Reshaping a nanobody against a class II aldolase domain protein

The target is a class II aldolase/adducin N-terminal domain-containing protein from unclassified Chloroflexota: MAICHCHPRTAIALSLSREEIVPIDNEGSYLLKKVPIIWEEFASGTPEMANKLANALQNYKIVMLRGHGSFATGQTLDEAFFWSSTLEEGCQIILAAKAINEPFLEYRKMSDSYTKW

The starting binder is a nanobody: QVQLVESGGGLVQAGDSLRLSCAASGRSLSDDDMGWFRQALGKEREFVAVILWDGGFPYYTDSVKGRFTISRDNAKNTVYLQMNSLKPEDTAVYYCARQEHEDGSVINFPDEYDYWGQGTQVTVSS

Predicted starting complex, target first:
């Protein structure tokens, strides 16, 4: 199981203002569904942050650390890196949708929510 | 150009603690991800812990989580592994290693690390 650490810029920007990222594009919403954002004050060099990160990676393909970057798991290096790329693309679509600032039409057959994006 | 020297290993009893040190010379570690790996007799070298270049994001293999703590002191150019509640299964040669930090780095694969120490033996008797 490979663990890839990346710096997806748009995802980092969104991580500053929310507790999770919920992609709205087809690929991100299907493959990632939801990406948690974690942070622990005073966590540098402590077990608390490591435990929080490890626990989140058991339940999610990719996790954001607020303001820092992503950690993703995969059976291969390419798979782990792909999750970070998928997240960054989804975050750019979120920014574009916010900039357009129009109600969008639900297009997905099974959607977790557009109420928190 | 970077040389890594581990120290602090030894023979201890189950439940004891040890602190390993990895001192670097020749180059500053301030831009590097630093890892601890271990190799038990007859087994492959395995990931134990990593601390990223900025010190903020340690990650551990499951079997040591909650017992081991990795830390770094850039002023001393040194990385530490505090090992508490040691078990016989922790018996191994422990290696310090470094990789240059890059976007997309894989933090837990030994093949991704380019500089290694010579290792220090940790033996935990029951």

The site centres on a target strand running from A2 to C6, with hydrophobic residues such as F71 and L77 nearby. The binder's CDR3 loop pairs with this strand through backbone hydrogen bonds, while CDR2 lies against target H5, L53, H68 and F71. Residues are numbered sequentially along each chain, without an antibody scheme. All structures and binding outcomes here are computed, not measured.

The first candidate carries G104->V and V106->I in CDR3, where the glycine hydrogen-bonds to the backbone of target H5 and the valine touches target L77. Predicted affinity rises sharply, and this becomes the working design. V104 trades that bond for contact with target C6 and F81, while I106 reaches target C4 as well as L77. Burying more hydrophobic surface probably explains the pair's gain.

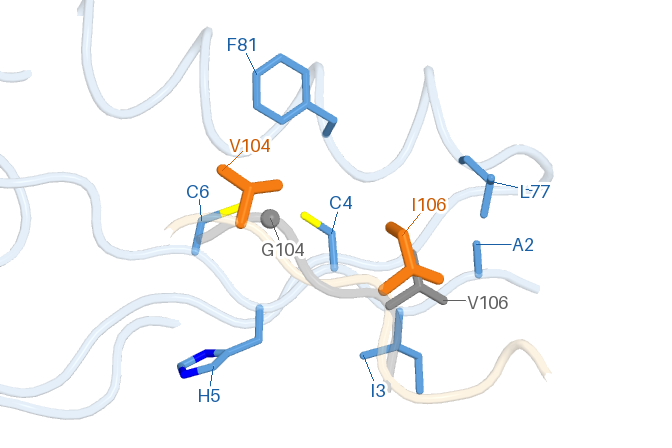
G104->V and V106->I near target C4, C6, L77 and F81, with old side chains gray, new ones orange and target residues blue. These views use one predicted model apiece and draw its polar contacts as dashes; only those that persist from model to model count as bonds in the text.

Next come H101->V, V104->I and S105->L. H101 grazes target H7, V104 meets target C6 and F81, and S105 pairs with the backbone of target H5. The result is a predicted loss. I104 keeps the same partners and L105 leans on target H5, but V101 has no stable contact, and binder D103 loses backbone hydrogen bonds to target H7, which may be the cost.

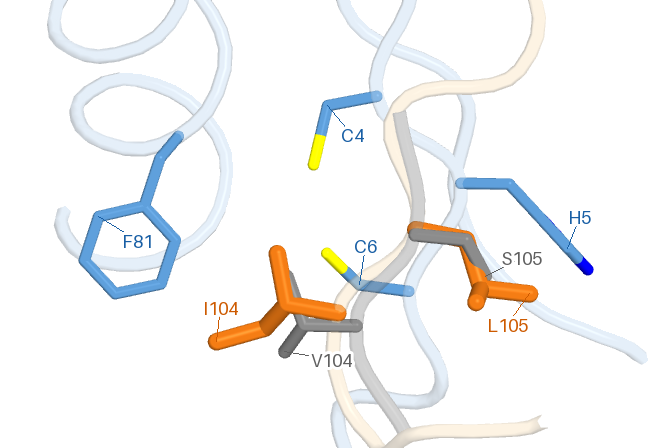
V104->I and S105->L beside target H5, C6 and F81.

Consider F57->V with S105->W, replacing a ring that rests on target M49, L65 and F71 and the serine paired with target H5. Predicted binding is far worse, and the binder cannot be placed reliably. With no contacts to read, either lost packing or the tryptophan's bulk could be responsible.

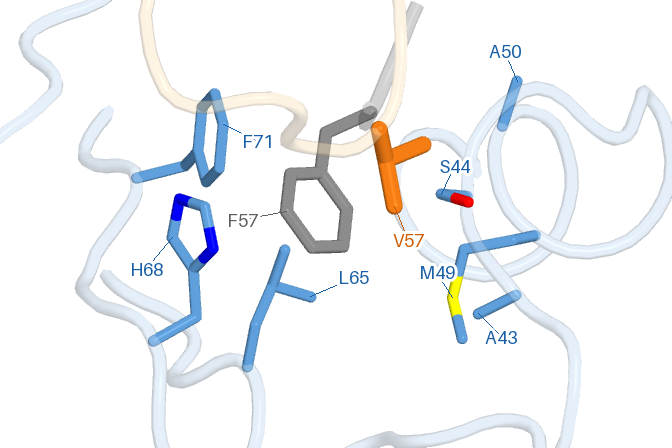
F57->V among target M49, L65, H68 and F71.

S105->H and F109->L alter that same serine and a ring lying against target M1, A2 and L77. Modelled affinity falls. H105 keeps the backbone bond and adds packing against target H5, while L109 lets go of target M1. These modest shifts do not show which substitution is at fault.

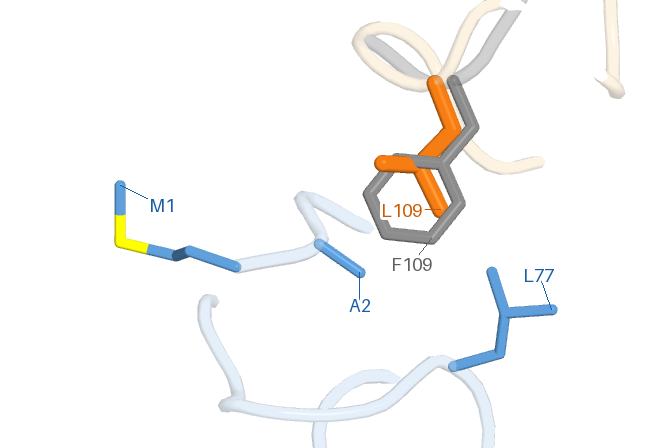
F109->L beside target M1, A2 and L77.

Another candidate pairs I106->T with I107->F. I106 touches target C4 and L77, while I107 bonds to the backbone of target I3 and nestles against target I3 and F71. The predicted loss is large, and no dependable complex emerges. A polar group beside a bulky ring may fit poorly along this hydrophobic stretch.

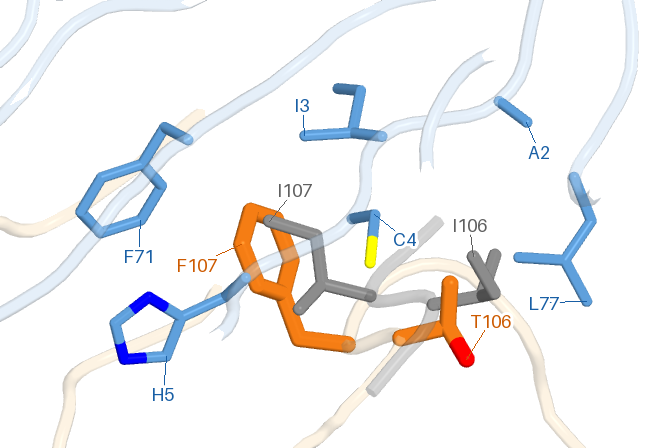
I106->T and I107->F near target I3, C4, F71 and L77.

Take G55->F and F57->L in CDR2, where the glycine skims target S44 and G45 and the phenylalanine covers target M49, L65 and F71. Predicted binding improves, and both join the working design. Binder L57 keeps those partners, F55 lies against target H68, and binder D54 gains a hydrogen bond to target H7. Leucine seems sufficient for the old patch while the new ring extends the interface.

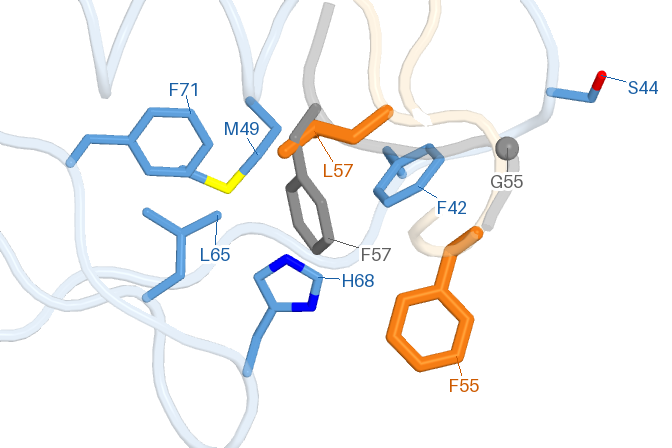
G55->F and F57->L near target M49, L65, H68 and F71.

The binder is next modified through D54->E, E102->K and F109->L. D54 hydrogen-bonds to target H5 and H7, E102 brushes target H7, and F109 covers target M1, A2 and L77. Computed affinity rises, and all three are carried forward. E54 keeps both bonds and also touches target H68, K102 stays peripheral, and L109 again gives up target M1. Glutamate's longer reach is a plausible cause, though it is not tested alone.

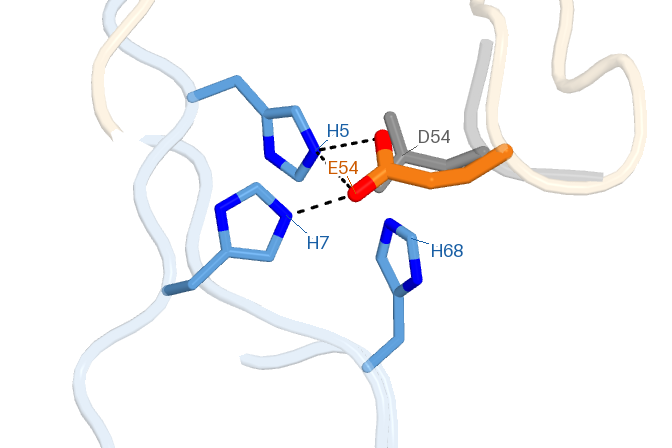
D54->E among target H5, H7 and H68.

F55->D and Y59->N remove two rings, the first resting on target H68 and the second on target I3, L53, A54 and L57. This brings a predicted loss. D55 still meets target H68, but N59 hardly reaches the surface, and binder L57 loses target F42 and M49. Small polar side chains probably leave too much hydrophobic surface uncovered.

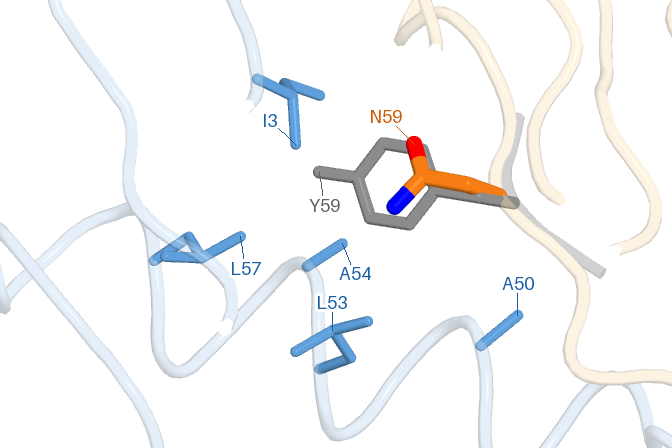
Y59->N near target I3, L53, A54 and L57.

Consider I106->L and I107->L, which change only the branching of side chains that touch target C4 and L77, and target I3 and F71, respectively. Predicted binding worsens greatly. The leucines retain those partners, and L107 adds target H5, although contacts with target A2, G45 and A54 lapse elsewhere. That hardly explains so large a drop, but isoleucine's branch near the backbone favors an extended strand and may help this segment keep its shape.

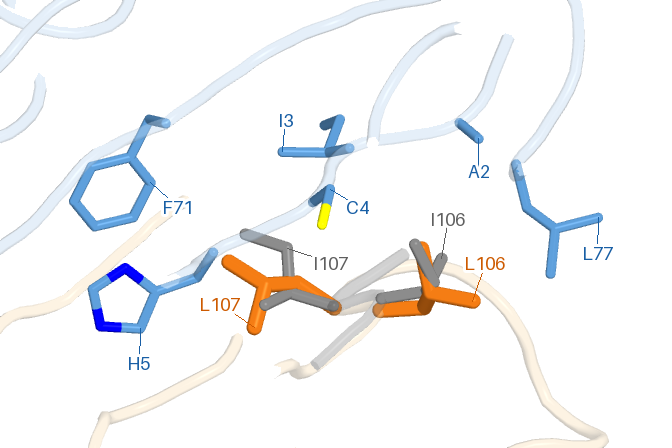
I106->L and I107->L beside target I3, C4, F71 and L77.

With Y59->R and D103->F, the binder gives up the tyrosine on the patch around target L53, plus an aspartate that forms a salt bridge with target R9 and a backbone hydrogen bond to target H7. Expected affinity plunges, leaving no trustworthy binding arrangement. Placing charge on a hydrophobic patch and removing a charge pair could both contribute.

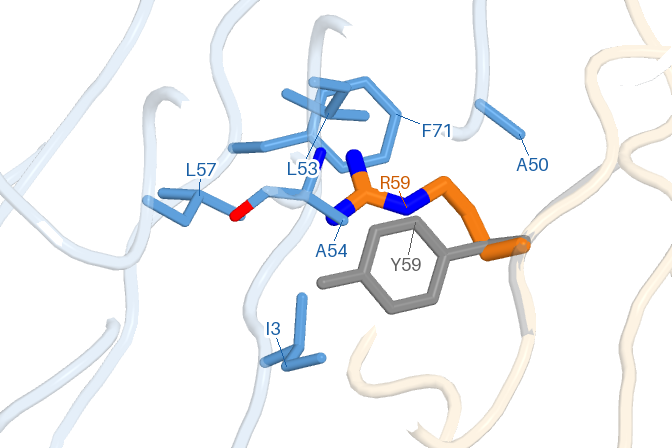
Y59->R, laid onto the earlier design's pose, near target I3, L53, A54 and L57.

E54->Y and S105->P replace the glutamate bonded to target H5 and H7 and the serine paired with the target strand. The predicted loss is severe, and the binder's position is uncertain. Proline lacks a backbone amide hydrogen and may disrupt strand pairing, while tyrosine is unlikely to reproduce the carboxylate's bonds.

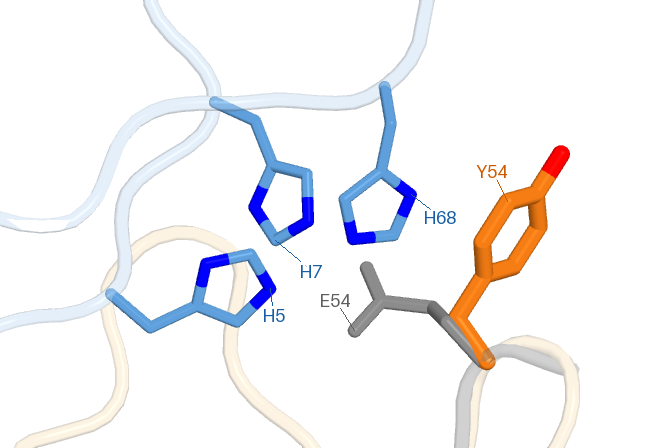
E54->Y, laid onto the earlier design's pose, near target H5, H7 and H68.

Now take V104->T and I106->V, where the valine sits against target C6 and F81 and the isoleucine against target C4 and L77. Predicted binding is about the same, so the working design stays. T104, similar in shape to valine, keeps its partners, while V106 makes only light contact. Since valine is the original residue at 106, this hints that filling position 104 matters more in the first candidate's gain.

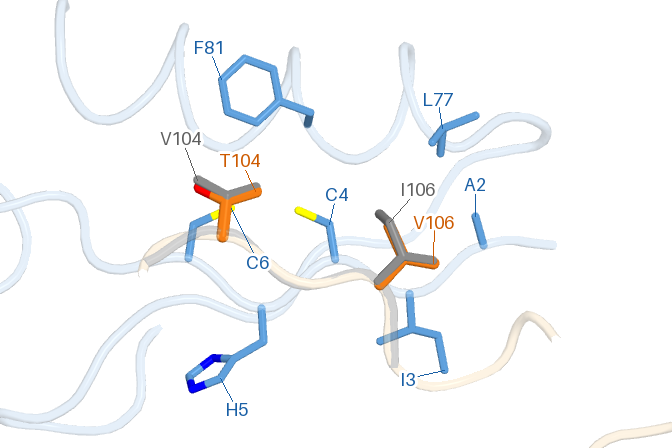
V104->T and I106->V near target C4, C6, L77 and F81.

G56->Y and D103->G change a glycine that just reaches target F42 and the aspartate bridging to target R9. Modelled affinity falls steeply, and the binder sits differently. Y56 only brushes target G45 and A50, while G103 pairs with the backbone of target H5. Losing the salt bridge and adding flexibility may let CDR3 slip along the strand.

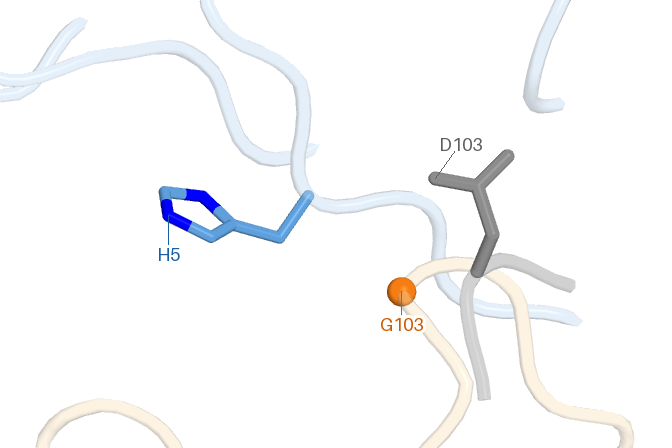
D103->G beside target H5, with the old binder laid onto the new pose.

In the candidate with L57->Y and P58->D, the outgoing leucine contacts target F42, M49 and F71, and the proline lightly meets target F42, T46 and A50. The outcome is a predicted loss. Y57 instead touches target L65 and hydrogen-bonds to target H68, while D58 remains marginal. The new bond apparently does not repay the lost hydrophobic contacts or the proline's rigidity.

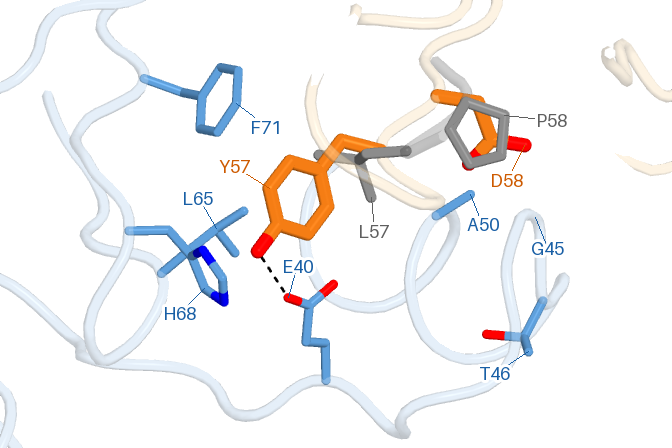
L57->Y and P58->D near target T46, A50, L65, H68 and F71.

Consider P58->L, Y59->V and D103->Y, affecting that lightly engaged proline, the tyrosine over target L53 and the partner of target R9. Predicted binding worsens. L58 gains target G45 and T46, and Y103 packs and hydrogen-bonds with target H7. However, V59 scarcely reaches its patch and the salt bridge is gone, which likely outweighs the additions.

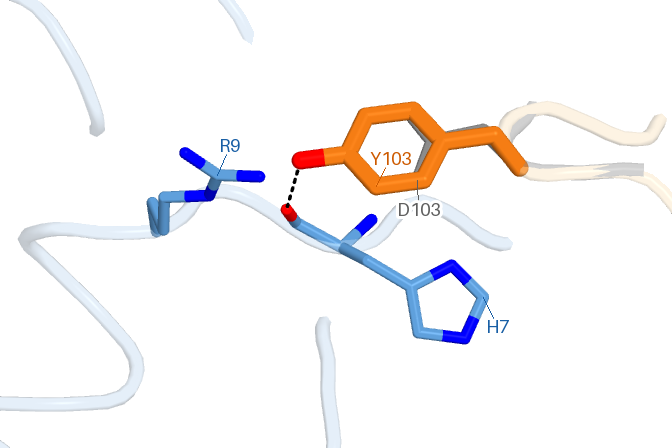
D103->Y beside target H7 and R9.

D103->Y, S105->Q and L109->Y replace the aspartate paired with target R9, the serine bonded to target H5 and the leucine on target A2 and L77. Computed affinity drops sharply. Y103 again engages target H7 without the salt bridge, while Q105 and Y109 preserve the existing contacts. The missing charge pair is a likely contributor, but the contacts do not account for the size of the fall.

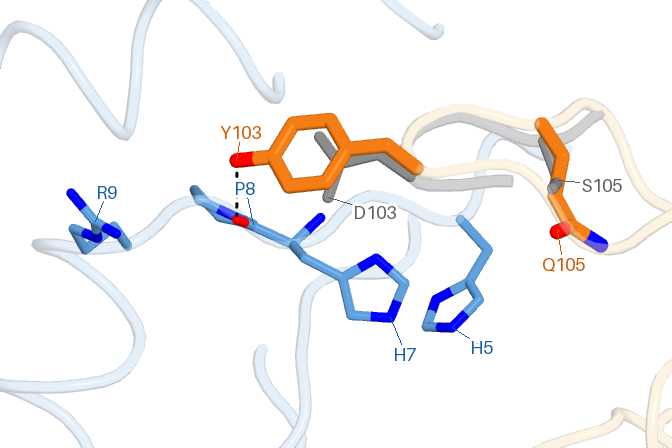
D103->Y and S105->Q near target H5, H7, P8 and R9.

The best design overall carries D54->E, G55->F, F57->L, E102->K, G104->V, V106->I and F109->L. It has a confidently modelled interface and is predicted to bind far better than the start: QVQLVESGGGLVQAGDSLRLSCAASGRSLSDDDMGWFRQALGKEREFVAVILWEFGLPYYTDSVKGRFTISRDNAKNTVYLQMNSLKPEDTAVYYCARQEHKDVSIINLPDEYDYWGQGTQVTVSS

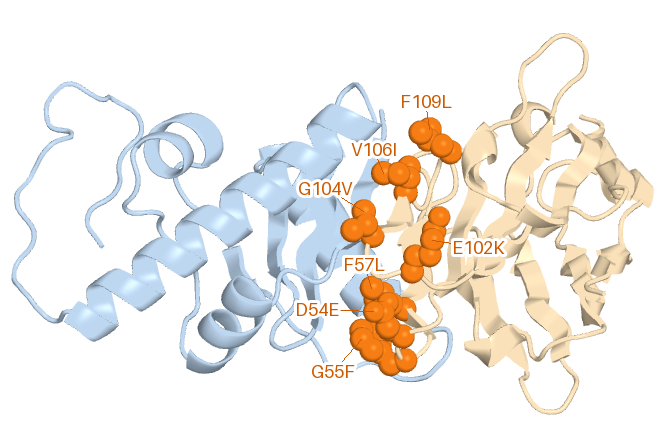
The final complex, with the target pale blue, the binder pale orange and side chains that differ from the start shown as orange spheres.

Against this target, the predictions favor a CDR3 that pairs with the target strand through the backbones of binder S105 and I107 and covers the surrounding hydrophobic surface. That means a compact branched residue such as valine or threonine at 104, isoleucine or perhaps valine at 106, and isoleucine at 107. They also favor acidic side chains at the polar edge, with binder D103 facing target R9 and binder E54 bonding to target H5 and H7. In CDR2, the preferred combination puts an aromatic ring at 55 against target H68, leucine at 57 against target F42, M49 and F71, and tyrosine at 59 across the patch around target L53.

The predictions disfavor candidates that remove the binder's charge at 103, put small or charged residues at 59, replace serine 105 with a larger residue or proline, or turn both isoleucines at 106 and 107 into leucines. Because every candidate changes several residues, these preferences are inferences from combinations, and they are best supported where different candidates point the same way.